Fitting a minibinder to a glyoxalase-like protein

A binder for this site has to cover greasy and aromatic side chains that lie among charged and polar ones. Burying the first kind is usually rewarding, while burying the second without a partner is costly. The target is a glyoxalase-like domain-containing protein from Pseudomonadota, possibly one domain of it, and the binder is a 71-residue miniprotein with a helix and four strands. All structures here are models, and the effects on binding are computed estimates that no experiment has tested.

Target sequence: MYKGFKALVFATVFFATLFSNATQSKDVKMSGPAQNGVLIYSSNLPHLAEFYEQLFGMRVTRETQDFISLDRDGFNLIIHVPPFDIPQDSFSPIKLFLSVENMEATREKAVNLGGKAFDGEWANPIFKVSNIADREGNHIQIREFKNPNKGL

Starting binder: SEVEEILEAALKFFQLDEDDVEEYYALASPGEMSYSFFLKMKDDSGKTVYILLILFYDPEENELYLDEIVF

Backbone model:
Amino acid sequence: MYKGFKALVFATVFFATLFSNATQSKDVKMSGPAQNGVLIYSSNLPHLAEFYEQLFGMRVTRETQDFISLDRDGFNLIIHVPPFDIPQDSFSPIKLFLSVENMEATREKAVNLGGKAFDGEWANPIFKVSNIADREGNHIQIREFKNPNKGL
Amino acid sequence: SEVEEILEAALKFFQLDEDDVEEYYALASPGEMSYSFFLKMKDDSGKTVYILLILFYDPEENELYLDEIVF
Repeated sequence: MYKGFKALVFATVFFATLFSNATQSKDVKMSGPAQNGVLIYSSNLPHLAEFYEQLFGMRVTRETQDFISLDRDGFNLIIHVPPFDIPQDSFSPIKLFLSVENMEATREKAVNLGGKAFDGEWANPIFKVSNIADREGNHIQIREFKNPNKGL
Repeated sequence: SEVEEILEAALKFFQLDEDDVEEYYALASPGEMSYSFFLKMKDDSGKTVYILLILFYDPEENELYLDEIVF
């Protein structure tokens, strides 16, 4: 694990190359962010992943020493090691993410239903995201894809 | 370093202001082409936001992909 404070210049050229014509994406198995899913922090990735595989028939789509990703019918489960240098209450052990057709309308309706819409909106070429909470304060990332995936 | 270069490229792609990043922690697994970043950021009101950013980087193809980003 690395702790760093940044410097900038060469990463810009590298990133632009990857997302331009030169990004000759040959790896179709890298499909990008899922429409809907959940992040679970765990210190025992294989043990927890096996539970979801065997009970729910979820399929492992990626496995590294730091996380295991599983899928079932387009629902993504990410089991990731927790950050060990950050206080435990700074990260929810479970984080739901859901795609929506309209972020602002969803945020307004969430408040009308007794939830909360938190400050902060982030946008990138794939989607824009923001956070809401339900009636009990559970955090939900909502994501509005710029090119909605048909059938996922 | 390669880790820093990957993070800088991702911040630009995600349009995250580098000046808002207070600190980060990286879990780098180059042999697995996997890089996880835990970003500690401040929003416009000064509130701390934590972001998990998971990237796949293939150095032979010079390709960087978003695996997932969770706020």

Each candidate makes its swaps in the binder of the best design so far, and they are carried forward only if predicted binding improves.

In simulations of the complex, the candidate with A26L and Y57L binds far less favorably than the starting design. Binder Ala26, in the first strand, makes a backbone hydrogen bond with target Tyr2. Leucine lies against target Val9 instead, the binder shifts, and its Tyr24 loses a backbone bond to target Gly4. Disrupted strand pairing may be the cause, although Y57L, which has no steady contact before or after, could contribute.

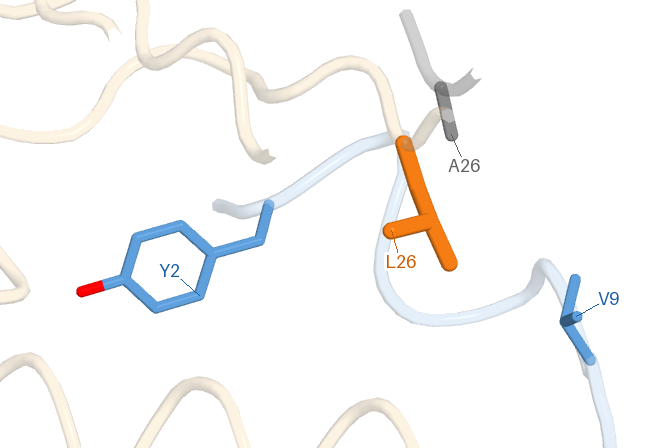
The A26L swap near target Tyr2 and Val9, with the old side chain in gray, the new one in orange and target residues in blue. Each close-up shows one of several predicted models, with close polar atoms joined by dashes; the text follows the consensus of the predictions, so the two can differ.

Were the binder to take on E4Q and K12R, the predicted result would be essentially no change in binding. Neither helix position holds a steady contact in either form. The bond from binder Tyr24 to target Gly4 disappears here too, so it seems dispensable.

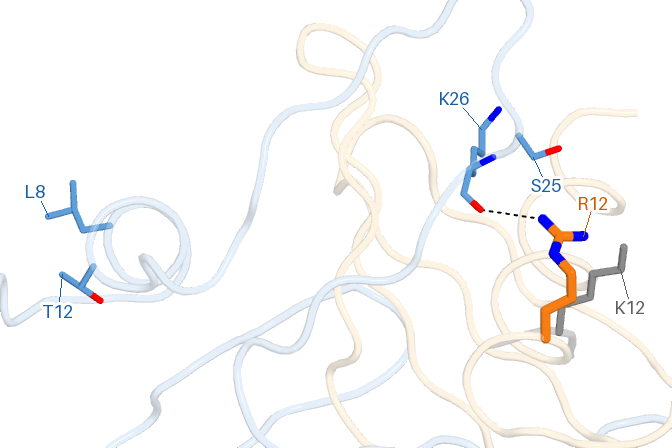
The K12R swap, with target Leu8, Thr12, Ser25 and Lys26.

Y24I is predicted to be unfavorable for binding. Binder Tyr24 rests on target Gly4, whereas isoleucine only grazes Gly4, Phe5 and Lys6. The binder moves, and its Ala26 loses the backbone bond to target Tyr2. The branched side chain may unsettle the first strand as a whole.

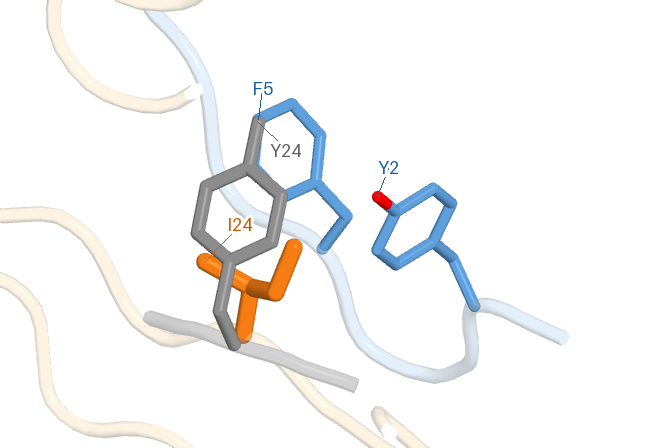
The Y24I swap near target Tyr2 and Phe5, with the old binder laid onto the new pose.

With F13M and V49L, modeled binding comes out about equal to the best design so far. Binder Phe13, in the helix, lies against target Phe15, Pro125 and Ile126, while methionine just brushes Pro125. In the third strand, leucine keeps valine's contact with target Trp122. The pose shifts, and the contacts do not explain why the lost packing costs so little.

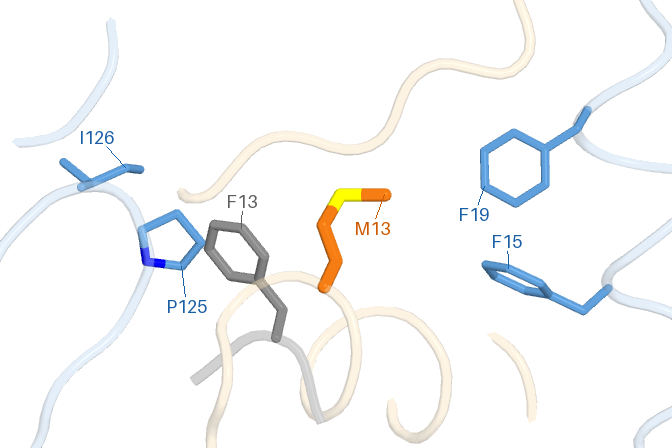
The F13M swap, with target Phe15, Phe19, Pro125 and Ile126.

The candidate with Q15E and L52V probably binds much worse, according to the prediction. Binder loop position 15 hardly reaches the target in either form. Binder Leu52, in the third strand, sits against target Leu39, Tyr41 and His80, but the shorter valine only skims Tyr41, and the binder shifts. An underfilled hydrophobic patch is the likely explanation, though the added charge may also matter.

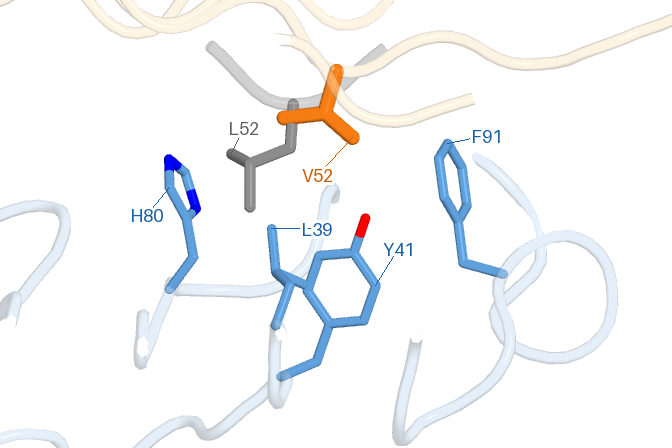
The L52V swap, with target Leu39, Tyr41, His80 and Phe91.

Making F38Y and L66Q weakens predicted affinity. Binder Phe38, in the second strand, nestles among target Tyr41, His80, Pro83 and Phe91. Tyrosine adds hydrogen bonds to His80 and the Val81 backbone but leaves Tyr41 and Phe91 as the pose moves. In the fourth strand, glutamine loosens the hold of binder Leu66 on target Pro33 and Ile126. Both swaps add polarity at greasy surfaces, so either could be responsible.

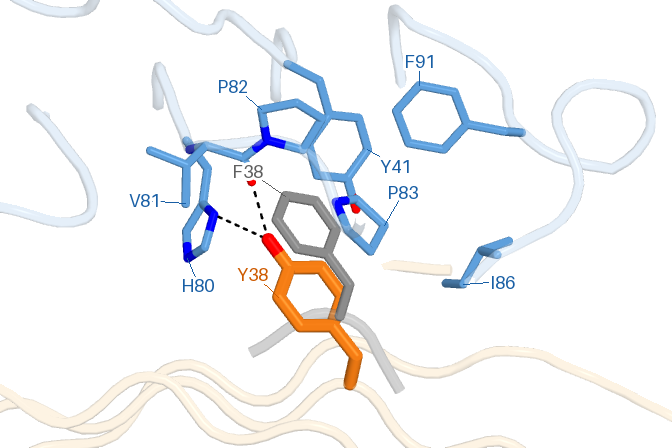
The F38Y swap, with target Tyr41, His80, Val81, Pro83 and Phe91.

In simulations, the S29N and E68Q candidate binds about as favorably as the best design so far. Binder Ser29 hydrogen-bonds to target Gln65 and Asp66, and asparagine keeps only the Asp66 bond. Binder Glu68 forms a salt bridge with target Arg143, which glutamine replaces with hydrogen bonds to Arg143 and the Ala34 backbone in a shifted pose. A charge at position 68 appears optional.

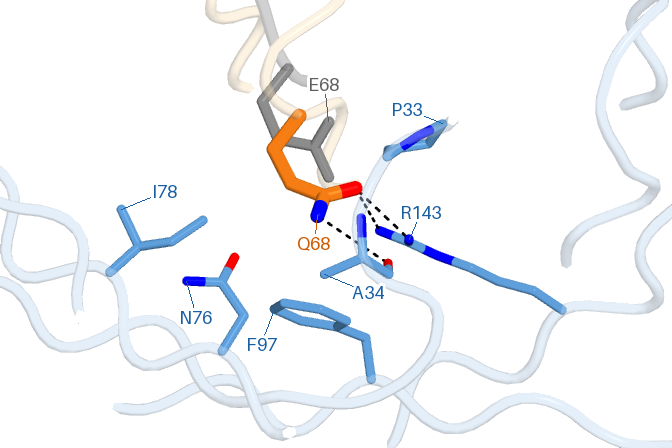
The E68Q swap, with target Pro33, Ala34, Ile78, Phe97 and Arg143.

Were the binder to take on E8W and D67E, the expected result would be improved binding. In the helix, Glu8 touches target Leu8, while tryptophan lies on target Phe5. In the fourth strand, the longer Glu67 keeps aspartate's salt bridge with target Arg62 and also reaches target Phe67. Binder Phe56 newly meets target Thr64 and Phe67. The extra packing may explain the gain, but neither swap can be credited alone. Both are carried forward.

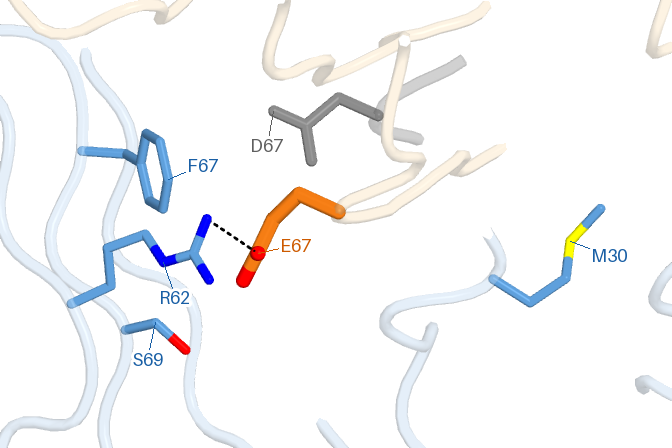
The D67E swap, with target Met30, Arg62, Phe67 and Ser69.

The pair S29R and E68I is predicted to be favorable for binding. At the end of the first strand, arginine trades serine's hydrogen bonds for a salt bridge with target Asp66. Binder Ile68 gives up the salt bridge to target Arg143, bonding to it through the backbone and leaning on target Phe127. The binder resettles, bringing its Ile6 onto target Phe10 and its Ala9 onto target Phe14 and Phe15. The benefit may come from this new fit as much as from either side chain, and both swaps are kept.

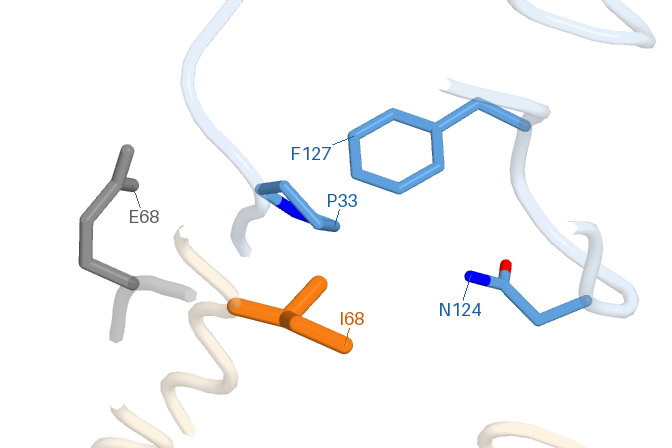
The E68I swap near target Pro33, Asn124 and Phe127, with the old binder laid onto the new pose.

With M33V and E63Q, computed binding comes out about equal to the best design so far. Binder Met33, in the second strand, touches target Lys6, Val9 and Phe10, and valine loses them all. In the fourth strand, Glu63 bonds to target Ser31 and Arg62, whereas glutamine rests on target Lys29. New packing elsewhere, such as binder Phe38 on target Phe91, may compensate.

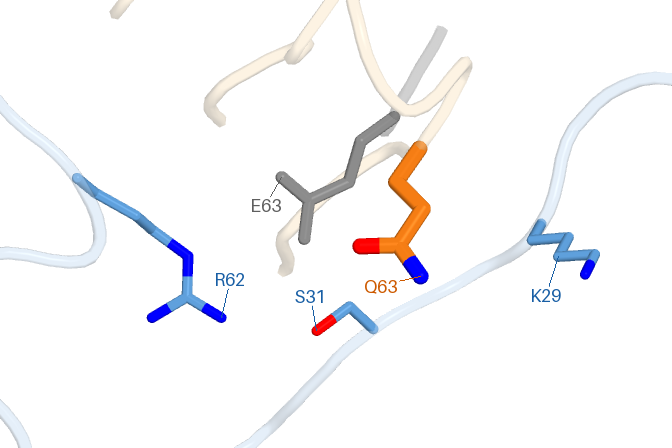
The E63Q swap, with target Lys29, Ser31 and Arg62.

The F71H candidate probably binds better, judging by the model. Phe71, at the binder's C-terminus, lies against target Leu39, Tyr41 and Lys95, with a backbone bond to target Asn131. Histidine loses the Leu39 and Asn131 contacts but keeps the others, adds target Phe91 and hydrogen-bonds to Tyr41. A ring that can both pack and bond seems to suit this partly polar spot. The swap acts alone, so it earns the credit and is carried forward.

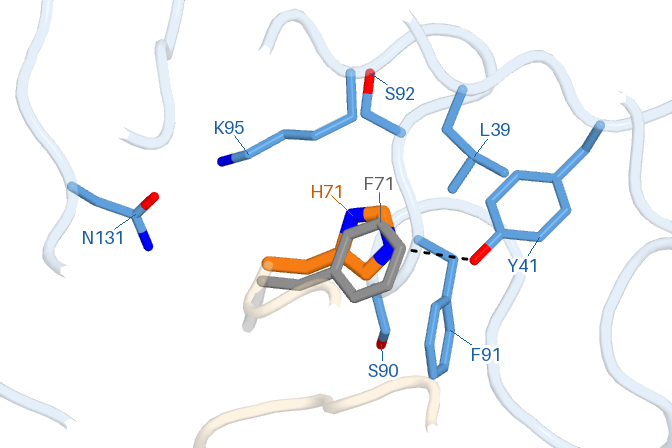
The F71H swap, with target Leu39, Tyr41, Phe91, Lys95 and Asn131.

Making E5Q and E32D leaves predicted affinity about as it is. Binder helix position 5 only grazes target Phe15 either way. In the loop after the first strand, aspartate preserves Glu32's contact with target Thr64 and its bond to the target Gln65 backbone, so the shorter reach appears sufficient.

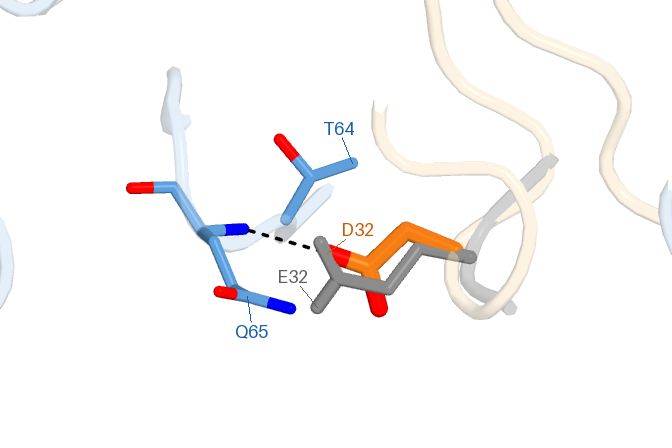
The E32D swap, with target Thr64 and Gln65.

In simulations, the L55V candidate binds about as favorably as the best design so far. Binder Leu55, in the third strand, touches target Phe14, while valine touches target Phe15 and Phe19. Contacts along the binder's helix also rearrange, suggesting that this broad greasy surface offers several comparable fits.

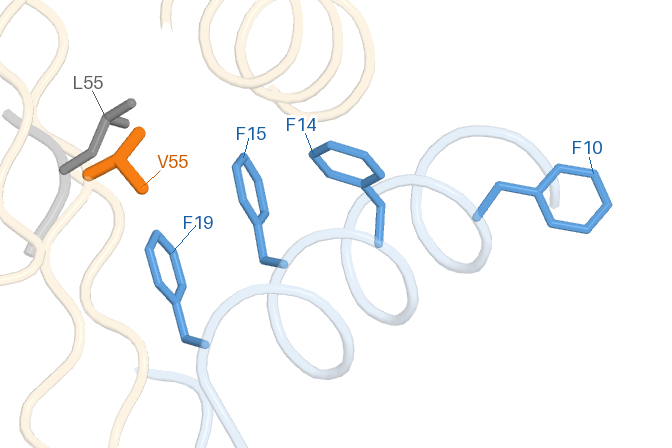
The L55V swap, with target Phe10, Phe14, Phe15 and Phe19.

Were the binder to take on S36A and E67F, the predicted result would be a loss of binding. Alanine removes the hydrogen bond from binder Ser36, in the second strand, to target His80. In the current pose, binder Glu67 has taken over the salt bridge with target Arg143 and bonds to the target Ala34 backbone. Phenylalanine keeps the packing on target Pro33 and Ile78 and adds Phe97, but can make neither bond. Lost polar pairing at either position may outweigh the extra packing.

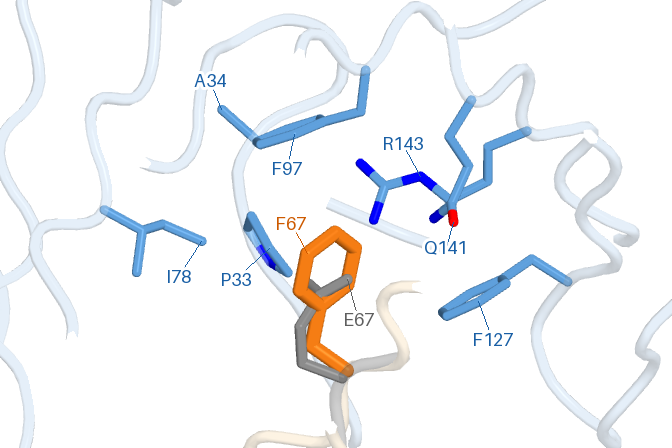
The E67F swap, with target Pro33, Ala34, Ile78, Phe97 and Arg143.

The pair I51V and E67D is predicted to be neutral for binding. In the third strand, valine loses binder Ile51's contact with target Trp122. Binder Asp67 lets go of target Ala34 and Ile78 but retains the Arg143 salt bridge. Compared with phenylalanine, this hints that charge matters more than length here.

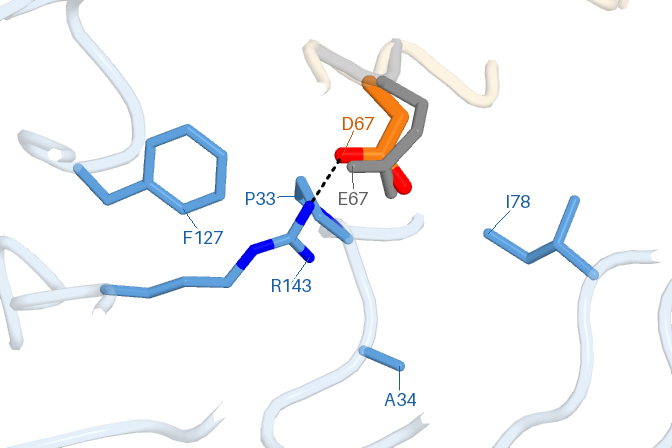
The E67D swap, with target Pro33, Ala34, Ile78 and Arg143.

With Y25S, modeled binding comes out about equal to the best design so far. Binder Tyr25, in the first strand, rests on target Phe84, while serine scarcely reaches target Asp85. That aromatic contact apparently contributes little.

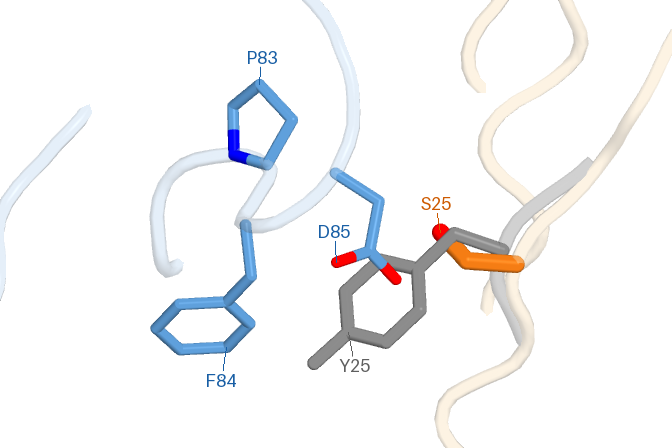
The Y25S swap, with target Pro83, Phe84 and Asp85.

The E32Q candidate probably binds about equally, by the prediction. Like glutamate and aspartate, glutamine in this binder loop touches target Thr64 and bonds to the target Gln65 backbone, an interaction that needs no charge.

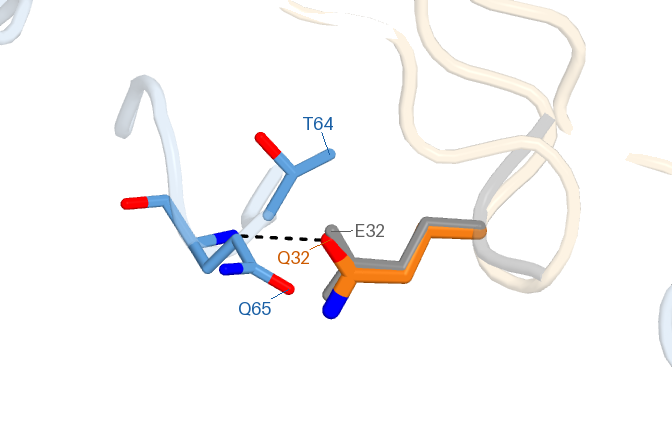
The E32Q swap, with target Thr64 and Gln65.

The best design overall carries E8W, S29R, D67E, E68I and F71H. It is predicted to bind far better than the start, with a confidently modeled interface, although its Trp8 no longer makes a steady target contact.

Final binder: SEVEEILWAALKFFQLDEDDVEEYYALARPGEMSYSFFLKMKDDSGKTVYILLILFYDPEENELYLEIIVH

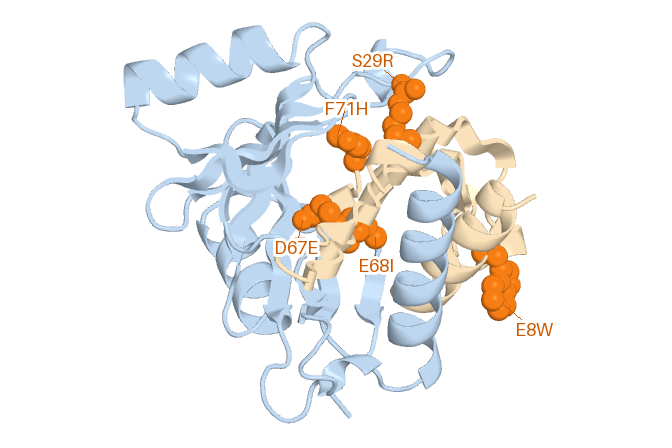
The whole final complex, with the target in pale blue, the binder in pale orange and the side chains that differ from the start as orange spheres.

For this target, the predictions favor hydrophobic cover with well-placed polar partners. Binder Phe38 and Leu52 cover the patch around target Tyr41 and His80, with Ser36 bonding to His80 and His71 to Tyr41. The binder's Ile6 and Ala9 meet the target's phenylalanine-rich helix, while its fourth strand pairs with the backbone of target Lys29 and Ser31 and places Ile68 on target Phe127. The preferred charges are an acid at binder position 67, facing target Arg143, and arginine at 29, facing target Asp66. Binder position 32 accepts several polar side chains, and 25 and 55 tolerate smaller ones.

The predictions argue against isoleucine at binder position 24 in the starting pose. On the less certain evidence of paired swaps, they also discourage bulk at 26, shortening Leu52, adding polarity at 38 and 66, and removing the polar groups at 36 and 67.